Interviewer: The target is a periplasmic sensor hybrid histidine kinase from Caballeronia, possibly just one domain of it: MHDLHGVSVLLVEDESSIAMLMEDMLELLGCNVADCASTLEDACARAQSGSFDVAILDVNLGGHPVYPAAAILREREIPFVFSTGYGHGGVSNEYQGVTILAKPFAMVDLERAVISALASRR

The starting design is an 88-residue minibinder: MRRRRRRRYRRRYGRRYSEFIRQAIEFLEWMREMIDNKLPEILKSGDIEEYYREKRRLIRKLRRFVEFFSEYDEELGDKFKELLKELQ

In silico complex, binder last:
């Protein structure tokens, strides 16, 4: 699927202008941003009870690692992608194999990351 | 405290400002590609309904970013404005 039409996304990003930009990018790829969380507490709540196909998780939420939310998603077998502002070395070895989007990333990299995460759904 | 919005905005976006700007530039480059290549390709394929739907979506997004950046980063705002003028 080239435009990811109908894919529902949980977006976890603490910076409102970056979140706005990412929502626009995802919408242009055909995704529906079902929910957006800006704090670890909200991310965990959405990860526990939300309904979506894939999540995009900023690794650092205002100084708090996103890993508690990632652990919830993993238990629910909901695929996810990490995004980072400072390179690939900032993600715990516990999550080897999870796609990491290093900012700034191109639209094609975002598209590929979401497709890859959905393909690994299990 | 009457005019603290600009100072608070700079302080709030200090560390994250360059991250946001670099990501916005990637988005700008993608929009350039859409305008120069993808939209003409859709039009050439004969799918007129899709052409206008996509064109309107791009115009809406561009207007949003022109408005946002006009206040805080005039150079980048001008780049989005240039793309908007090309579509209109």

Designer: All structures and binding effects here are computed estimates, untested by experiment.

Interviewer: The first step changes E to D at position 19 and R to V at position 22, in the binder's second helix. What is the consequence for binding?

Designer: Reduced binding is predicted. Binder E19 lies against target I18 and forms a salt bridge with target K103. The shorter D loses both and only grazes target Y86, while V22 keeps the contact with target P104. The lost bridge may matter, but the substitutions aren't separated. The start remains the working design.

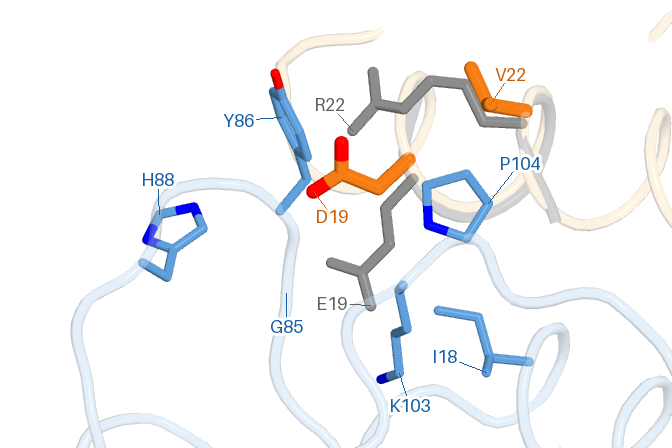
E19D and R22V near target I18, Y86, K103 and P104, with old side chains gray, new ones orange and target residues blue. These views use one predicted model apiece and draw its polar contacts as dashes; some don't hold up in repeat predictions, and the text doesn't count them.

Interviewer: With E to N at position 26 and F to V at position 68, which way does binding move?

Designer: Downward, in the prediction. Binder E26 rests on target loop residues P104 and F105, which N only skims. In the third helix, V68 still meets target M20, but offers less nonpolar surface than F. Either could contribute, and neither is kept.

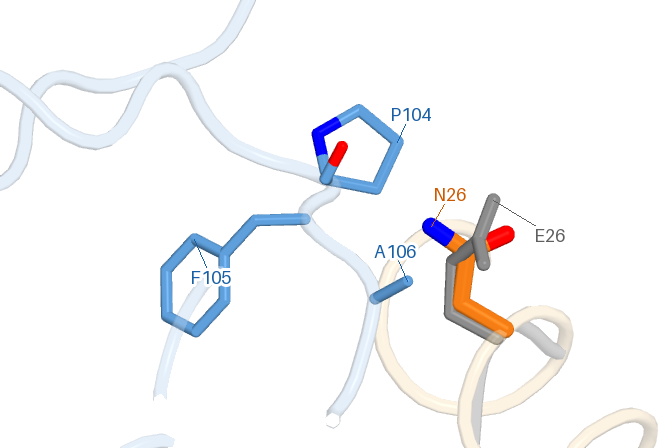
E26N beside target P104, F105 and A106.

Interviewer: Compare K to R at position 61 with the working design. Which binds more tightly?

Designer: The working design is expected to. Either side chain lies along target D24 and L28 and forms salt bridges with target D24 and E27. However, neighboring binder R64 loses its contact with target M20. Perhaps arginine's bulkier tip disturbs that neighbor, so K61 stays.

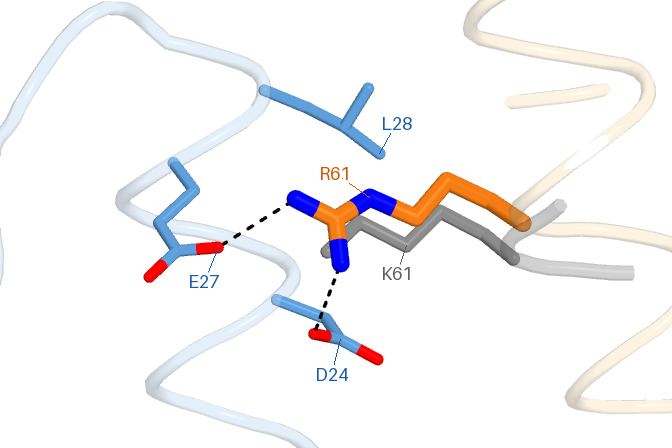
K61R with target D24, E27 and L28.

Interviewer: What's the verdict on R to K at position 64?

Designer: Favorable, with stronger binding predicted. Lysine preserves the salt bridge to target D24 and the contact with target M20, and now also nestles against D24. Its slimmer end may fit this spot better. K64 enters the working design.

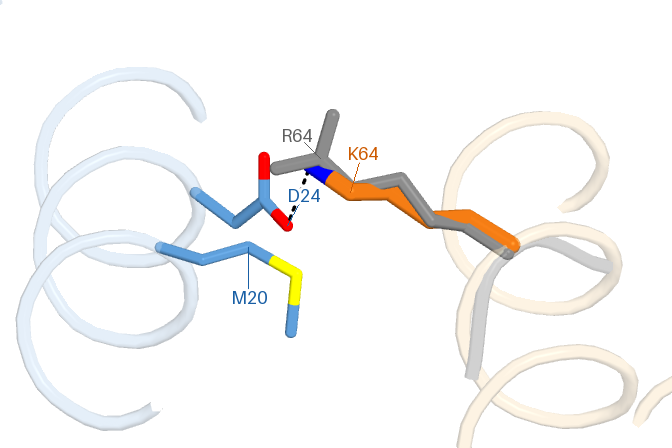
R64K with target M20 and D24.

Interviewer: Does binding survive F to M at position 27 together with K to Y at position 61?

Designer: No, it weakens sharply in the model. Binder F27 spans target L21, D24, M25, L28 and M107, whereas M reaches only L21 and M25. Y61 still touches target L28 but, being uncharged, gives up the salt bridges to D24 and E27. Binder K64 and F65 also leave target M20. A new hydrogen bond from binder Y72 to target S17 doesn't compensate, and the pair is dropped.

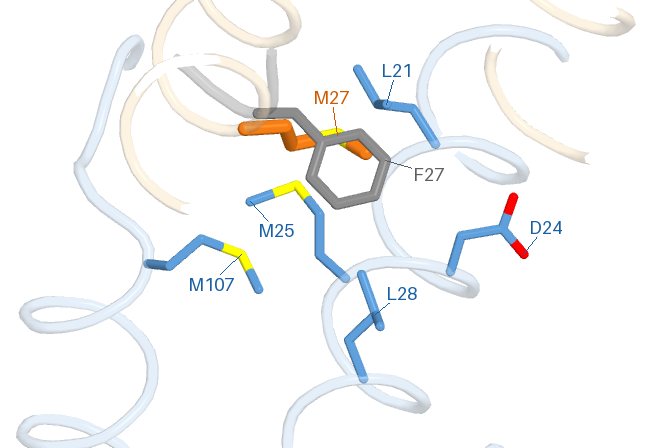
F27M among target L21, D24, M25, L28 and M107.

Interviewer: Should I prioritize E to I at position 19 combined with F to M at position 27?

Designer: Yes, predicted binding rises. Binder E19 has its bridge to target K103, but also sits near the like charges of target E13 and D58. Isoleucine removes that repulsion and settles against target G85, Y86 and K103. M27 covers target L21, M25 and L28, a patch suited to a flexible, nonpolar chain. The gain comes despite binder R16 losing its bridges to target E13, D14 and D58.

Both substitutions carry forward, with the credit shared. Since M27 is acceptable here, Y61 looks the likelier problem in the previous step.

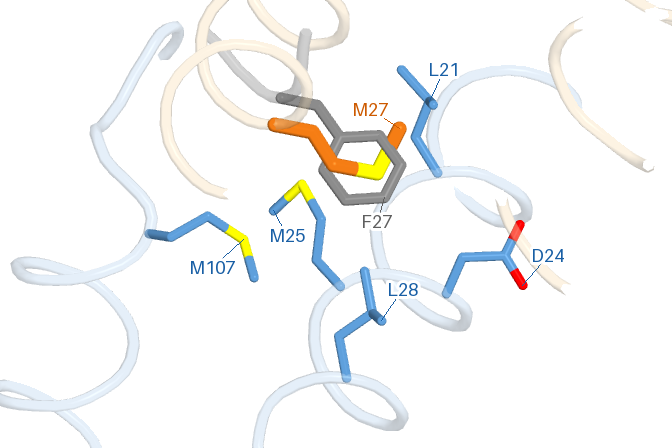
F27M with target L21, D24, M25, L28 and M107.

Interviewer: What follows from L to V at position 58 plus K to R at position 61?

Designer: Greatly reduced binding is predicted. Beforehand, binder L58 just brushes target L28, and K61 bridges to target D24 and E27. The variant can't be placed reliably on the target, so its contacts are unknown. R61 was already unfavorable alone, and β-branched valine might also unsettle the third helix. Neither is retained.

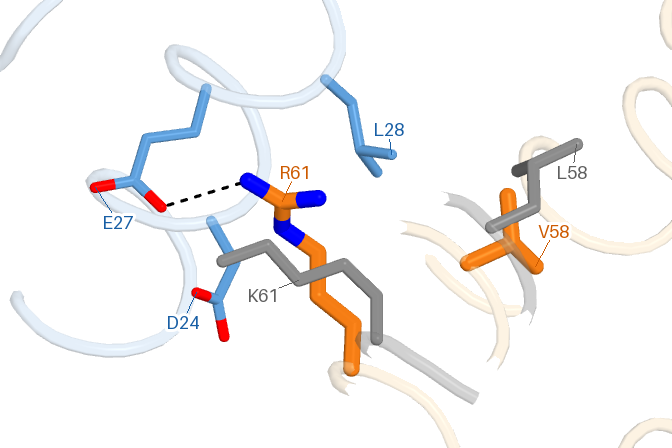
K61R and L58V near target D24, E27 and L28.

Interviewer: In which direction do A to M at position 24 and E to K at position 54 take binding?

Designer: Steeply downward, by the prediction, and again the binding arrangement is uncertain. In the working design, binder A24 sits against target L21, and E54 against target M1. Methionine may not fit where alanine does, but the charge reversal at 54 could also matter. Both are discarded.

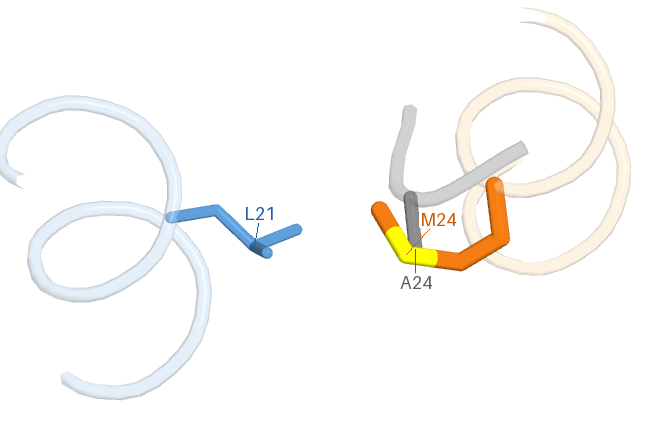
A24M beside target L21, with the variant laid onto the earlier design's pose.

Interviewer: Which binds more tightly, the working design or a variant with K to L at position 38?

Designer: Neither; they look equivalent in the model. Binder K38 touches M1 at the target's N-terminus, which leucine hardly reaches. Elsewhere, binder W30 gains contact with target M1 and V108, and binder M34 with target L28, while binder R57 lets go of L28. These shifts may cancel out. K38 stays.

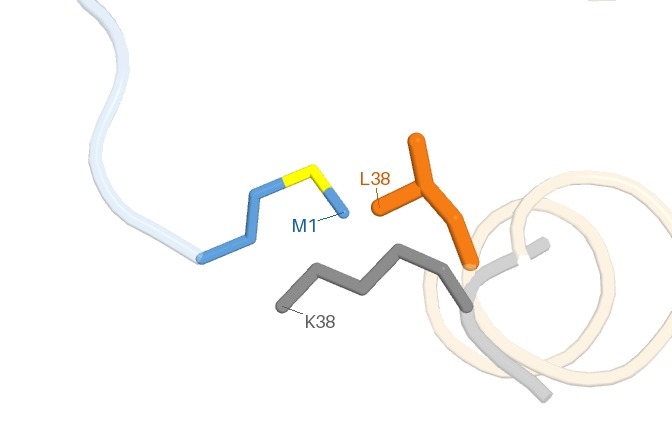
K38L near target M1.

Interviewer: And the verdict on E to D at position 50 with R to L at position 57?

Designer: Favorable: the computed binding is stronger. Binder position 50 only grazes target M1 either way. Binder R57 hydrogen-bonds to the backbone of target E27 and L28; leucine gives up those bonds but stays against L28. A nonpolar partner may suit that leucine better, though D50 could contribute too. Both join the working design.

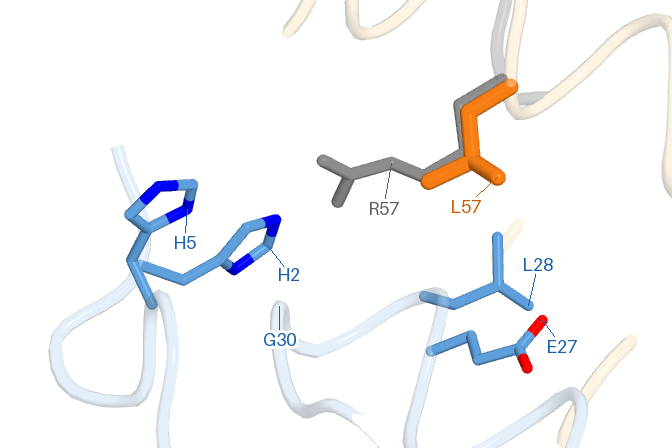
R57L near target H2, H5, E27, L28 and G30.

Interviewer: Does binding come through R to F at position 22 and F to Y at position 68 intact?

Designer: No, it is predicted to weaken. Binder position 22 still meets target P104, and 68 still meets target M20, while binder I42 loses target M1. The contacts explain little. Tyrosine's hydroxyl might be unwelcome beside methionine, but F22 could equally be responsible. The working design stands.

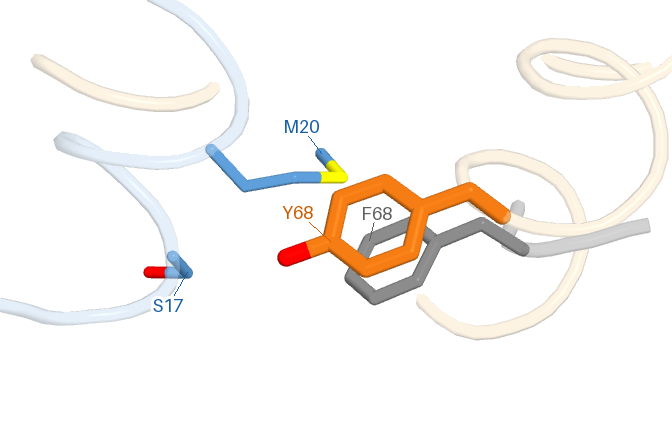
F68Y beside target S17 and M20.

Interviewer: Is F to M at position 20 worth prioritizing?

Designer: No, predicted binding falls a long way. The ring of binder F20 covers target S17, I18, M20 and L21, while methionine holds only S17 and I18. Binder Q23 also loses its packing with target F105. New contacts from binder R16 to target E15 and binder R22 to target Y86 don't make up for it. This site seems to need a broad, rigid ring, so F20 stays.

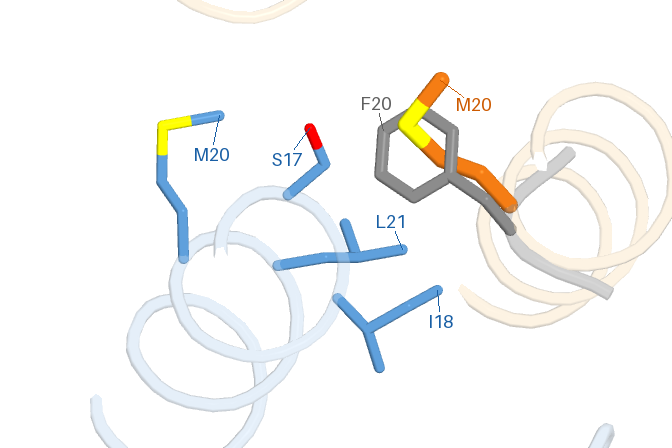
F20M among target S17, I18, M20 and L21.

Interviewer: What does W to Y at position 30 do to binding?

Designer: It leaves predicted binding essentially unaltered. Both rings lie against target L28, L29 and M107, and binder M34 picks up contact with L28. The smaller aromatic appears sufficient for this hydrophobic patch, but offers no advantage, so W30 remains.

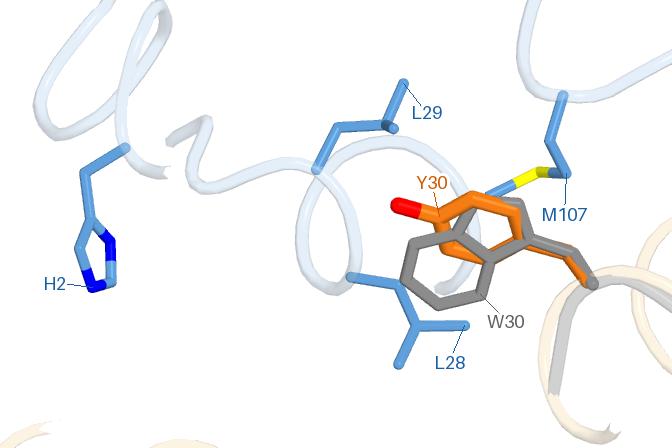
W30Y with target H2, L28, L29 and M107.

Interviewer: Does R to E at position 16, in the first helix, move binding either way?

Designer: No real shift is predicted. Binder R16 had salt bridges in the starting design, but by now makes no consistent contact with the target, and neither does E. That probably explains why reversing the charge is tolerated. R16 is left in place.

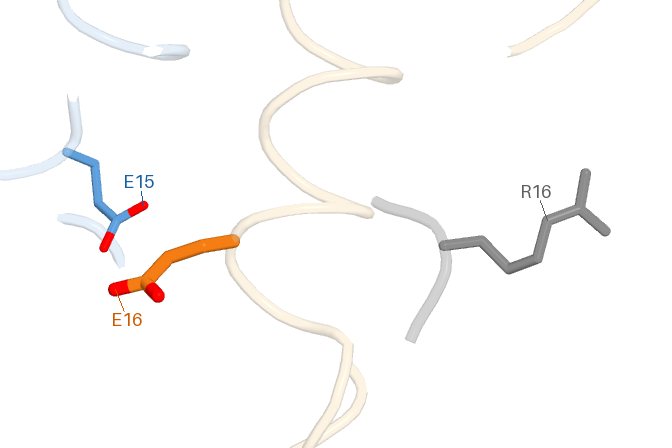
R16E near target E15, with the old binder laid onto the new pose.

Interviewer: How does E to N at position 26, on its own, compare with the working design?

Designer: They are predicted to bind about equally. Binder E26 now rests on target F105 and A106. Asparagine keeps A106 and trades the packing on F105 for a hydrogen bond to its backbone. This points toward V68 as the liability in the second step, although the surrounding design has changed since. E26 stays.

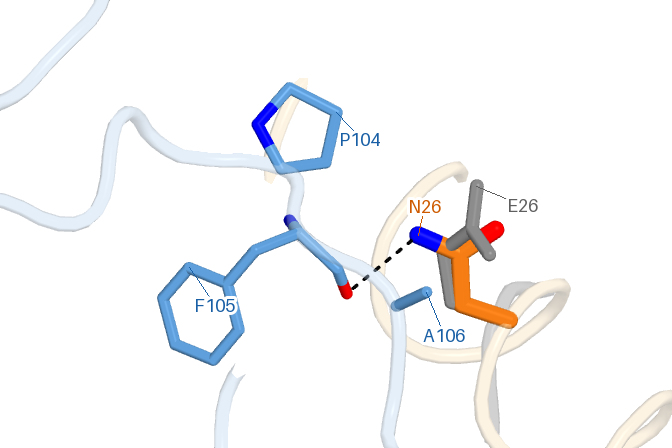
E26N with target P104, F105 and A106.

Interviewer: What's the verdict when Q to F at position 23 accompanies E to N at position 26?

Designer: Strongly unfavorable in the prediction. Binder Q23 touches target L21, M25, P104 and F105, and hydrogen-bonds to the F105 backbone. Phenylalanine can't make that bond and retains only L21 and M25. The binder shifts, N26 has no lasting contact, binder I19 leaves target K103, and binder M27 leaves target L28. As N26 alone is tolerated, losing the glutamine is the likely cause. The pair is set aside.

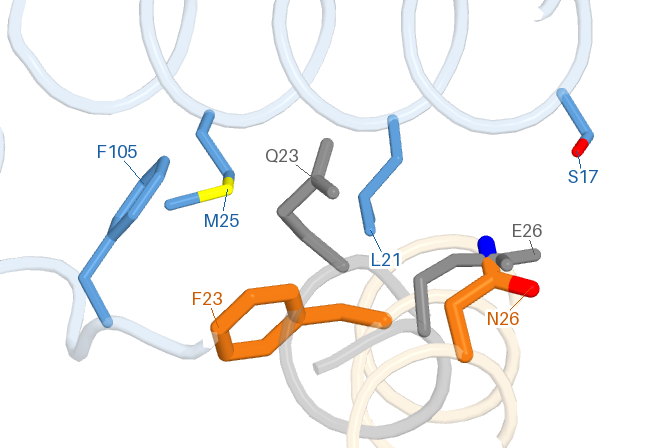
Q23F and E26N near target S17, L21, M25 and F105, with the old binder laid onto the new pose.

Interviewer: Does binding hold up with F to L at position 20 and K to R at position 61?

Designer: No, the modeled binding is much weaker. Like methionine, leucine at binder position 20 keeps target S17 and I18 but misses M20 and L21. R61 preserves the salt bridges, yet no longer lies snugly against target D24. Binder Q23, W30 and M31 lose packing with target F105, L29 and L28, respectively. Both substitutions echo earlier setbacks, and neither is adopted.

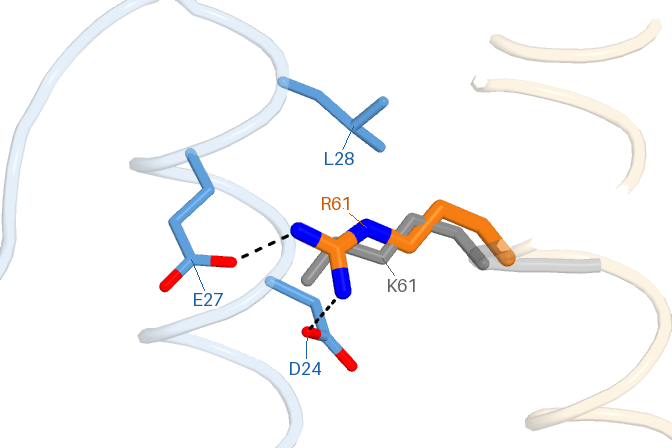
K61R beside target D24, E27 and L28.

Interviewer: Should I prioritize R to E at position 15 with R to Q at position 22?

Designer: There's no particular reason to, as predicted binding is about unchanged. Binder position 15 has no persistent target contact either way, and Q22 touches target P104 as arginine does. That contact apparently needs no positive charge. The working design is unchanged.

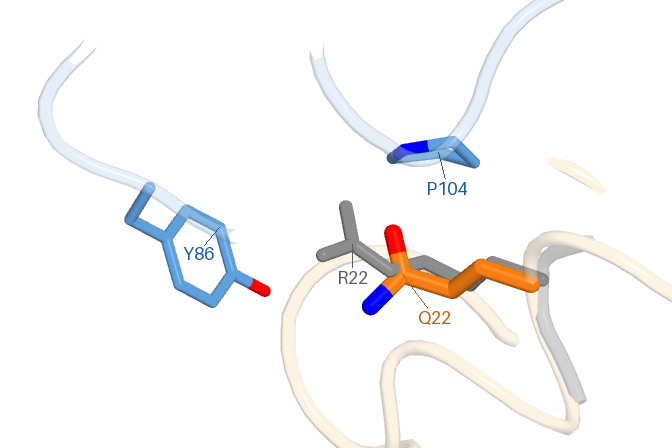
R22Q near target Y86 and P104.

Interviewer: Which design comes out best overall?

Designer: The one carrying E to I at position 19, F to M at 27, E to D at 50, R to L at 57 and R to K at 64. It is predicted to bind far better than the start, with a confidently modeled interface.

Its sequence is: MRRRRRRRYRRRYGRRYSIFIRQAIEMLEWMREMIDNKLPEILKSGDIEDYYREKRLLIRKLRKFVEFFSEYDEELGDKFKELLKELQ

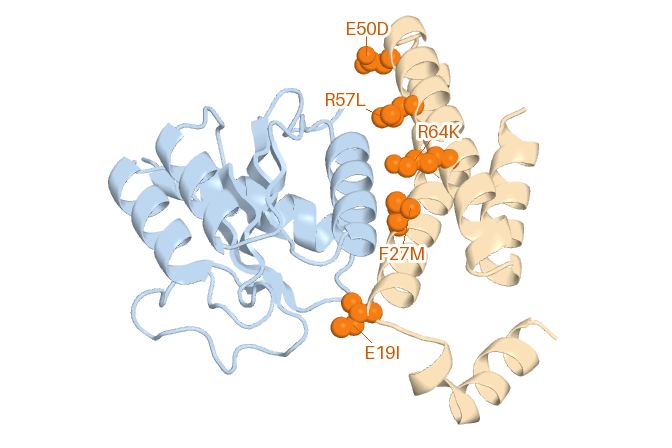
The final complex, with the target pale blue, the binder pale orange and side chains that differ from the start as orange spheres.

Interviewer: So what does this target want from a binder?

Designer: The predictions favor nonpolar cover along the target helix from S17 to L29, supported by well-placed polar groups. On the binder's second helix, that means phenylalanine at 20 over target I18, M20 and L21, and glutamine at 23 bonding to the backbone of target F105. Position 30 takes W or Y against target L28, L29 and M107. Isoleucine at 19, by target K103, and methionine at 27, over target L21, M25 and L28, are favored as a pair.

On the third helix, they favor lysine over arginine at both 61 and 64, facing the target's acidic D24 and, for 61, E27. Leucine at 57, which arrives with D50, covers target L28, while binder F65 and F68 lie against target L21 and M20, respectively.

The predictions argue against replacing the ring at 20 with M or L, or giving up Q23 or K61. Enlarging A24 and altering F68 also look risky, though those appear only in pairs. Binder positions 15, 16, 26 and 38 show some latitude, and 22 accepts glutamine, but none of those substitutions brings a predicted gain.